# Shaping a minibinder against arsenate reductase

A tryptophan in a loop of bacterial arsenate reductase was the landmark of this binding site. Beside it ran a helix on which small alanines lay among acidic side chains, and a neighboring helix supplied a lysine.

The target sequence: MSLTVYGIPSCGTVKKARSWLEGARRPHTFADFRQTPPSAGQVKAWVAKFGARALRNTSGGSYRALGPEKETWSEAEWTAAFADDPMLIKRPVIERDGVPVIVGWNLEDAEIKARLG

The starting minibinder, 83 residues long: MDEDFERAFRRVVREALEEARRAGAELAIFRRRIRSRSGDYDVILFFDFETGEVAVVLRGKGRELRENLRRLREIAEELRRER

Backbone model:
Amino acid sequence: MSLTVYGIPSCGTVKKARSWLEGARRPHTFADFRQTPPSAGQVKAWVAKFGARALRNTSGGSYRALGPEKETWSEAEWTAAFADDPMLIKRPVIERDGVPVIVGWNLEDAEIKARLG
Amino acid sequence: MDEDFERAFRRVVREALEEARRAGAELAIFRRRIRSRSGDYDVILFFDFETGEVAVVLRGKGRELRENLRRLREIAEELRRER
């Protein structure tokens, strides 16, 4: 079983998630969005799993810089936008054995454990 | 949408599709810059060759971009189907 945490290393929610995994003695790989951006296929799988709304990083400057047309974007258009600019993606995204299981970090411990196995 | 922009968009889409087909891509995403009399735009193209899904995203501001998006998507879908 392998866990991969995607995000930005300095992001508070990413730090919380990694600290939790370390404290639970759960090894993981970290993938920095800026250095190793997710592939188009990974982004499509994330959108299929969570939906575009759950993946939107609405608190970031990249999101606020988008024009009003984003309000009419389809899931496919959001997939294109996310793949083009990973800063639009909420952090962290966590994959278990290559399958996306968590986006963001605000779940109770029991739910986190259920998703991580 | 001015004819210069549409002509450039068609060329950009054809080139992107050729590149994706040459690479044997199942999914492809492209970012391209188009200059026209109406302005300069970044165009993101997304093609899913397994499902036939096409997406076009313009990066910019204003209602003009929204009104063009449907037409641009139709053009990209047409060009993808030409093979």

Every structure and outcome described here was computed, with no measured affinity behind it. Each variant was made from the incumbent, the best design up to that point, and its substitutions were carried forward only if it ranked higher.

## The binder's sheet against the target helix

The variant with p.Ile44Thr and p.Ala55Leu ranked far lower than the starting design. Binder Ile44, on strand 2, had rested on target Ala80 and Asp84, and binder Ala55, on strand 3, on target Ala76 and Glu77. The variant could not be placed reliably, so lost nonpolar surface at 44 and crowding at 55 remained conjectures.

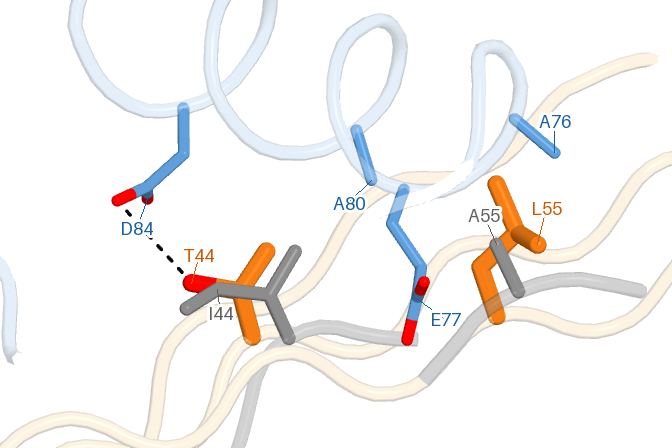
Binder p.Ile44Thr and p.Ala55Leu near target Ala76, Glu77, Ala80 and Asp84, with old side chains gray, new ones orange and target residues blue. Only one of the repeated predictions is pictured each time, with dashes for its possible hydrogen bonds; the description keeps to bonds found in a majority of the models.

Combining p.Arg31Ile with p.Leu69Tyr gave a much poorer predicted binder. On strand 1, binder Arg31 had formed a salt bridge with target Asp84, which isoleucine only grazed. On helix 3, the new tyrosine lay against target Glu69 and Trp73, where leucine had scarcely reached Trp73. The added packing may not have repaid the lost charge pair.

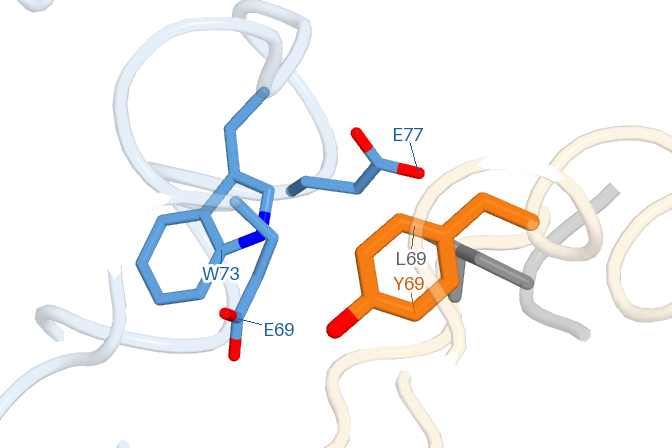
Binder p.Leu69Tyr beside target Glu69, Trp73 and Glu77.

With p.Ala55Met and p.Leu58Lys, the design was predicted to bind much more weakly. Methionine kept alanine's contacts with target Ala76 and Glu77, and lysine gained a salt bridge to target Glu69. However, binder Leu27 shifted from target Lys44 to Ala40, and binder Glu53 left target Ala76, suggesting that the sheet sat differently.

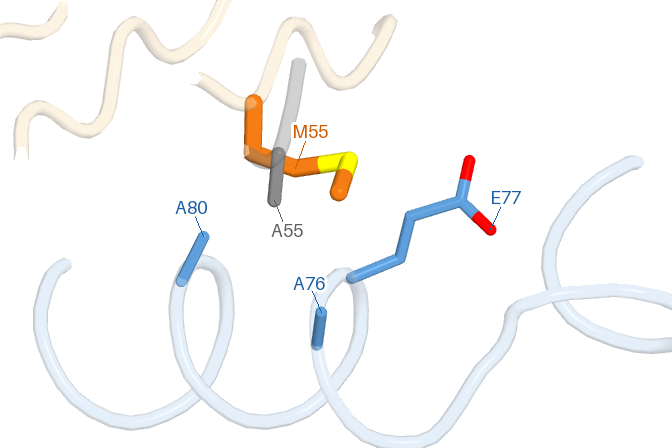
Binder p.Ala55Met facing target Ala76, Glu77 and Ala80.

## Strand 1 and helix 3

The pair p.Ile29Leu and p.Arg80Tyr ranked higher, and both substitutions entered the incumbent. Binder Leu29 kept isoleucine's contacts with target Ala80 and Ala83 but not Asp84, while binder position 80 had no steady contact before or after. Binder Glu50 gained a salt bridge to target Lys44, although binder Arg59 lost its bridge to target Asp84 and binder Glu53 loosened from target Ala76. Leucine may have fitted the alanines better, but its effect was not isolated.

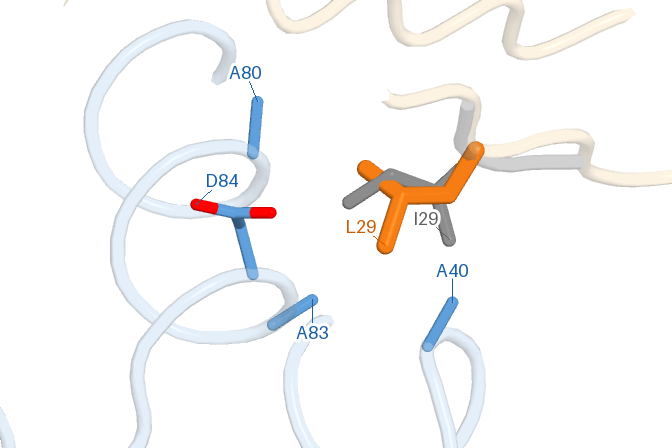
Binder p.Ile29Leu among target Ala40, Ala80, Ala83 and Asp84.

Together, p.Leu29Ala and p.Glu53Lys were predicted to be harmful. Alanine no longer reached target Ala80 and Ala83, and lysine gave up glutamate's faint contact with target Ala76. Because the target's alanines project so little, the binder probably had to supply the reach.

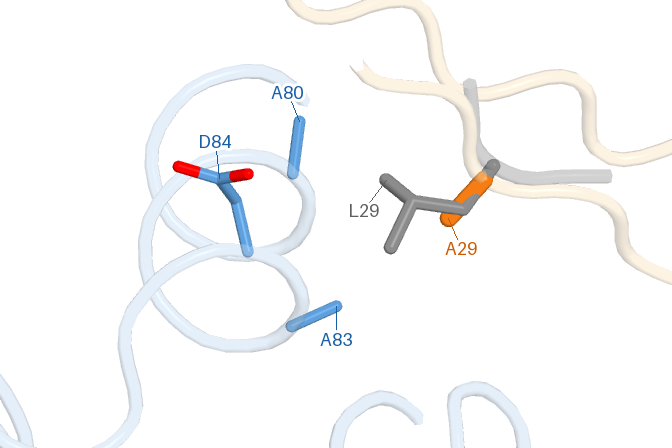
Binder p.Leu29Ala opposite target Ala80, Ala83 and Asp84.

The substitutions p.Glu53Asp and p.Leu69Arg were predicted to be harmless, ranking about level with the incumbent, and were not kept. Aspartate lost only a marginal contact with target Ala76. Where binder Leu69 had leaned on target Glu69, arginine hydrogen-bonded to target Thr72, lay against Trp73 and paired with Glu77. Binder Arg73 lost its own bridge to that glutamate, so one arginine apparently stood in for another.

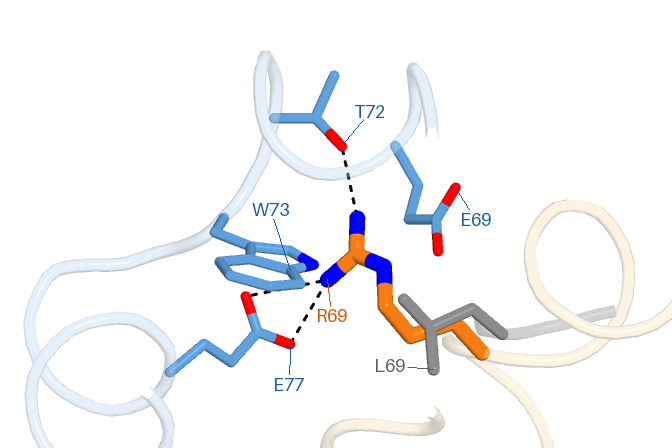
Binder p.Leu69Arg with target Glu69, Thr72, Trp73 and Glu77.

A variant carrying p.Leu29His and p.Arg73Gln ranked far lower. Histidine retained target Ala83 but lost Ala80, and neutral glutamine lost arginine's salt bridge to target Glu77. Binder contacts around target Lys44 also rearranged. Either poorer packing or the missing charge could have been responsible.

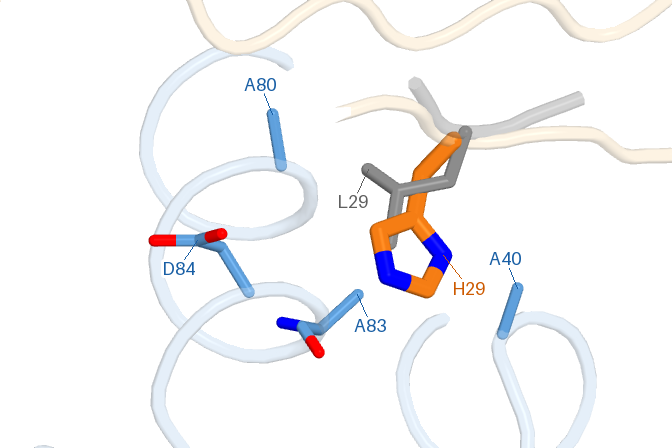
Binder p.Leu29His near target Ala40, Ala80, Ala83 and Asp84.

## Arginines facing the target's acids

Introducing p.Arg31Ile and p.Arg59Ile made a much poorer predicted binder. Binder Arg31 had paired with target Asp84, while the incumbent's Arg59 had touched target Leu66 and paired with Asp85. No dependable model of the new complex emerged, but isoleucine has neither the length nor the charge for such bridges.

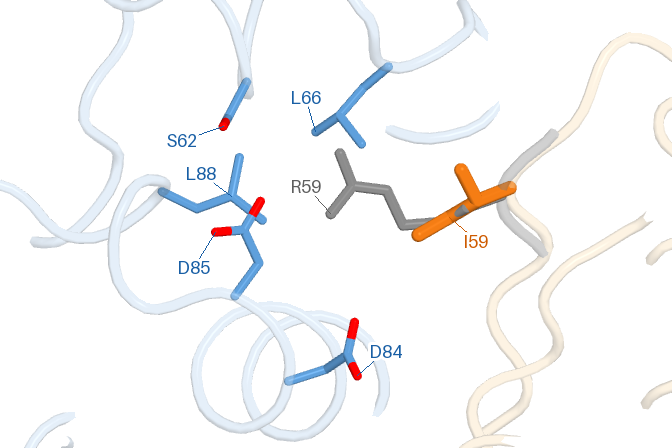
Binder p.Arg59Ile, laid onto the incumbent's pose, near target Leu66, Asp84, Asp85 and Leu88.

The combination of p.Arg31Leu and p.Arg73Trp was predicted to be very harmful. It removed the binder arginines that had paired with target Asp84 and Glu77, and the binding geometry became uncertain. Hydrophobic side chains were presumably poor partners for these carboxylates.

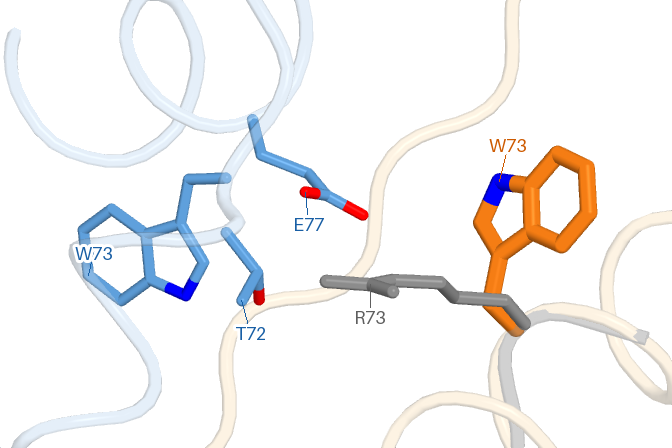
Binder p.Arg73Trp, superimposed on the incumbent's pose, beside target Thr72, Trp73 and Glu77.

## Strands 2 and 3

With p.Ile44Leu and p.Leu69Ile, the design was predicted to bind more weakly. Binder Leu44 kept target Asp84 but lost Ala80, Ile69 lost target Glu69, and binder Arg59 no longer bridged to target Asp85. Both substitutions preserved size and nonpolar character, which pointed to the importance of where a side chain branches.

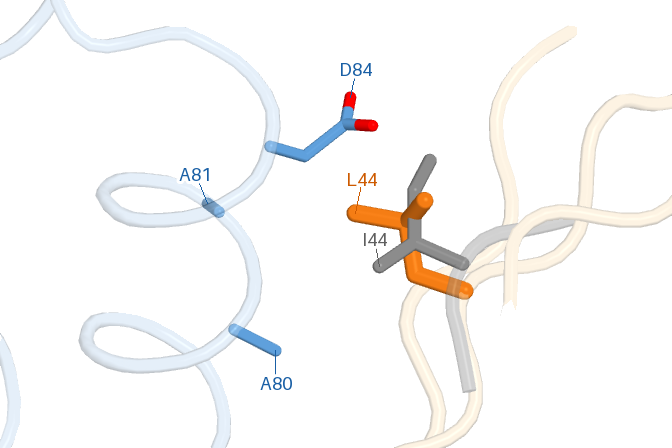
Binder p.Ile44Leu against target Ala80, Ala81 and Asp84.

The variant with p.Asp48Phe and p.Arg73Lys ranked far lower. Phenylalanine exchanged aspartate's salt bridge to target Lys44 for packing against Lys44, Ala76 and Thr79. The new lysine kept the bridge to target Glu77 without arginine's packing, and binder Leu29 lost target Ala80. The ring may have disturbed the fit as well as costing a charge pair.

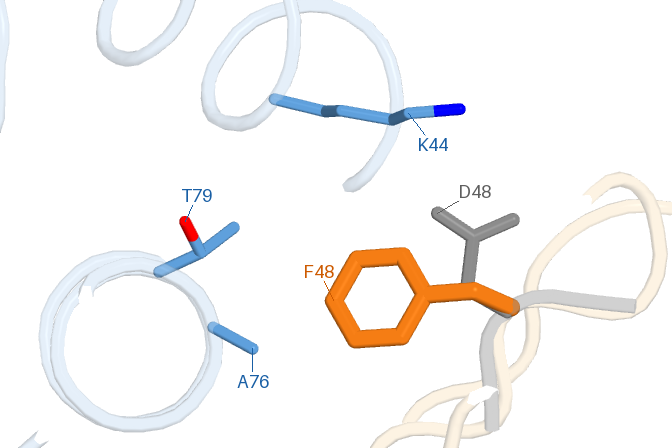
Binder p.Asp48Phe beside target Lys44, Ala76 and Thr79.

Pairing p.Ala55Ser with p.Val56Phe produced a poorer predicted binder. Serine held target Ala76 but lost Glu77, which binder residue 56 only brushed in either form. A hydroxyl may have been unwelcome at 55, or the phenylalanine may have affected the binder's own fold.

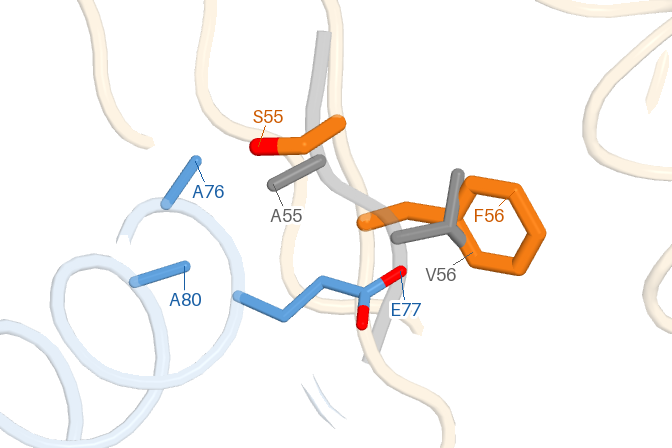
Binder p.Ala55Ser and p.Val56Phe near target Ala76, Glu77 and Ala80.

The substitutions p.Ala55Tyr and p.Val57Leu were predicted to be strongly harmful. Tyrosine kept only target Ala76, whereas leucine added target Ala80 and Ala81 to valine's contacts with Trp73 and Glu77. Binder Arg59 regained target Asp84, but Leu29 lost target Ala80 and Glu50 lost target Lys44. Extra bulk at the center plausibly pushed other parts of the binder out of place.

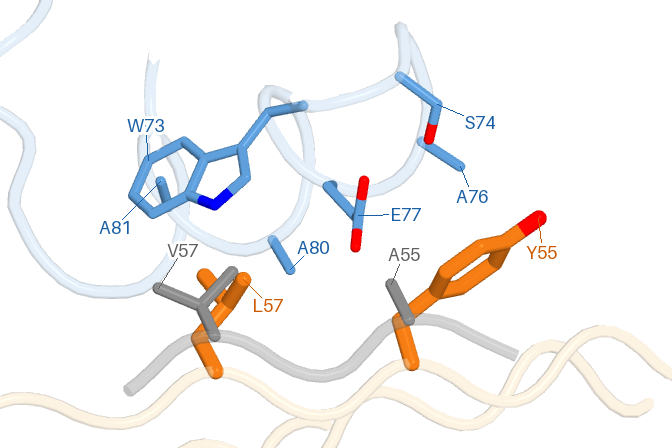
Binder p.Ala55Tyr and p.Val57Leu facing target Trp73, Ala76, Glu77, Ala80 and Ala81.

A design bearing p.Ile44Tyr and p.Leu58Lys was predicted to bind far more weakly. Binder Ile44 had covered target Ala80 and Asp84, while Leu58 had hardly met target Glu69. Tyrosine may have fitted isoleucine's space badly, but the modelled complex was too uncertain to tell.

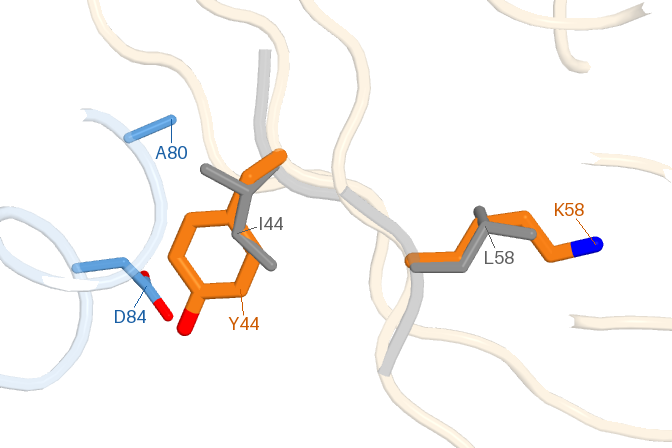
Binder p.Ile44Tyr and p.Leu58Lys, laid onto the incumbent's pose, with target Ala80 and Asp84.

## The edges of the interface

With p.Leu29Glu and p.Arg66Gln, the design ranked far lower. Binder Leu29 had lain on target Ala80 and Ala83, and Arg66, on binder helix 2, had paired with target Glu69. No trustworthy placement was found. A carboxylate facing alanines near target Asp84 was probably unfavorable, and glutamine could not preserve a salt bridge.

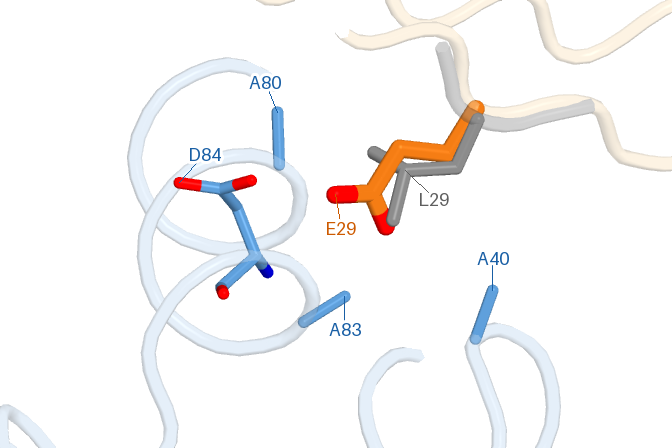
Binder p.Leu29Glu, overlaid on the incumbent's pose, near target Ala40, Ala80, Ala83 and Asp84.

The pair p.Leu27Gly and p.Glu50Pro yielded a much poorer predicted binder. Target Lys44 lost both the packing of binder Leu27 and the salt bridge from the loop residue Glu50, and neighboring contacts shifted. Glycine and proline may also have unsettled the binder's backbone.

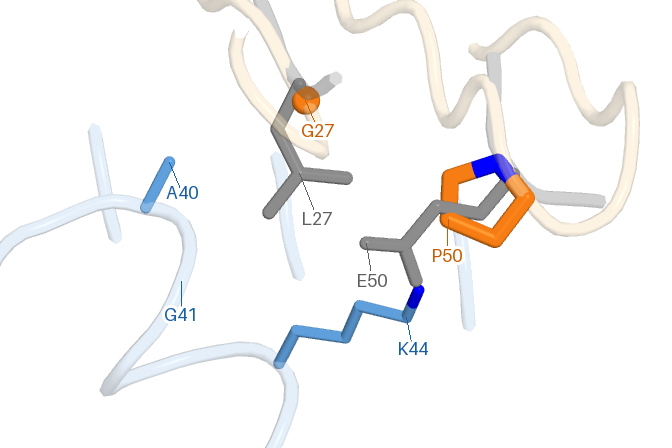
Binder p.Leu27Gly and p.Glu50Pro beside target Ala40, Gly41 and Lys44.

## Around target Ala80

The variant with p.Phe46Leu and p.Ala76Leu was predicted to bind more tightly and became the incumbent. On strand 2, binder Leu46 touched target Thr79 and Ala80 as phenylalanine had. Binder position 76, on helix 3, made no steady target contact in either form, and binder Leu27 added target Ala40. A smaller residue at 46 may have let the sheet settle, but the contacts did not establish which substitution helped.

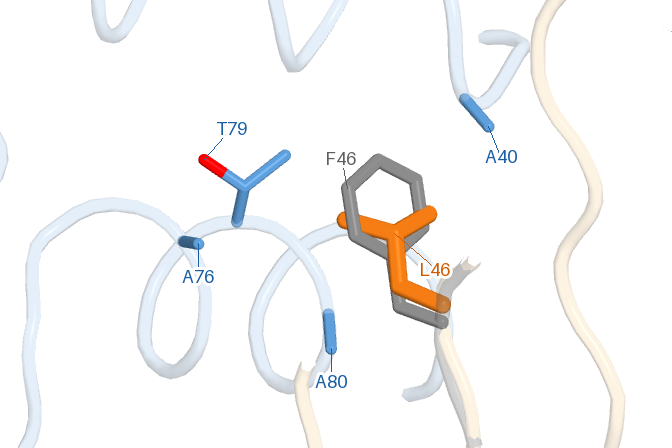
Binder p.Phe46Leu among target Ala40, Ala76, Thr79 and Ala80.

Adding p.Ile44Arg and p.Val57Tyr was predicted to be very harmful. Arginine gained a salt bridge to target Asp84 but lost Ala80. Tyrosine kept target Trp73, left Glu77 and spread over Ala80, Ala81 and Asp84. Binder Arg59 abandoned target Leu66 and Asp85 for Asp84, so the larger residues seemed to win contacts at the expense of established ones.

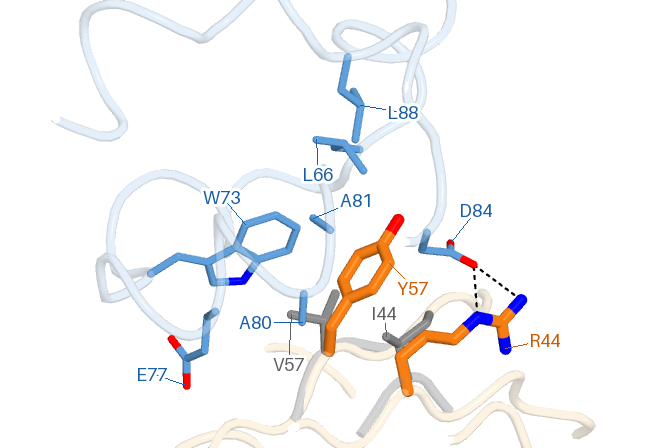
Binder p.Ile44Arg and p.Val57Tyr with target Leu66, Trp73, Glu77, Ala80, Ala81 and Asp84.

## The whole interface

The best design carried p.Ile29Leu, p.Phe46Leu, p.Ala76Leu and p.Arg80Tyr. It ranked far higher than the start, and its interface was predicted with confidence.

Its sequence: MDEDFERAFRRVVREALEEARRAGAELALFRRRIRSRSGDYDVILLFDFETGEVAVVLRGKGRELRENLRRLREILEELYRER

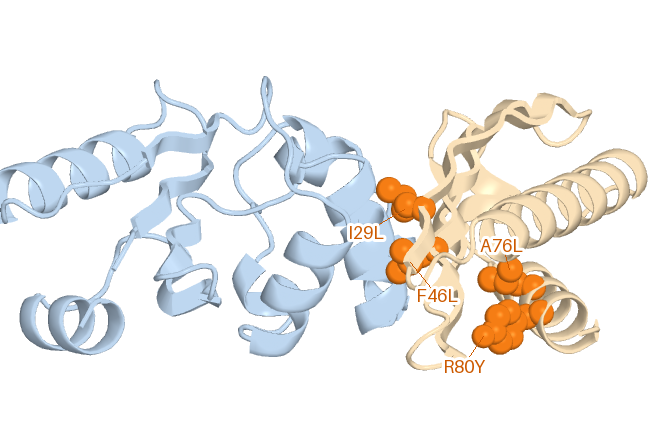
The final complex, with the target pale blue, the binder pale orange and side chains that differ from the start as orange spheres.

The predictions favored modestly sized aliphatic side chains over the target's alanine-rich helix: binder Leu29, Ile44, Leu46, Ala55 and Val57, the last also meeting target Trp73. Binder Leu27 extended this surface to target Ala40 and Lys44. Around it they favored complementary charges, with binder Arg31, Arg59, Arg66 and Arg73 facing target Asp84, Asp85, Glu69 and Glu77 respectively, and binder Asp48 and Glu50 facing target Lys44.

Because substitutions came in pairs, the preferences of single positions remained inferences. The predictions disfavored replacing binder Ile44 or Ala55, enlarging Val57, putting a small or polar residue at 29, and trading salt bridges for hydrophobic contacts. What they rewarded was a close, flat nonpolar fit with its charged rim intact.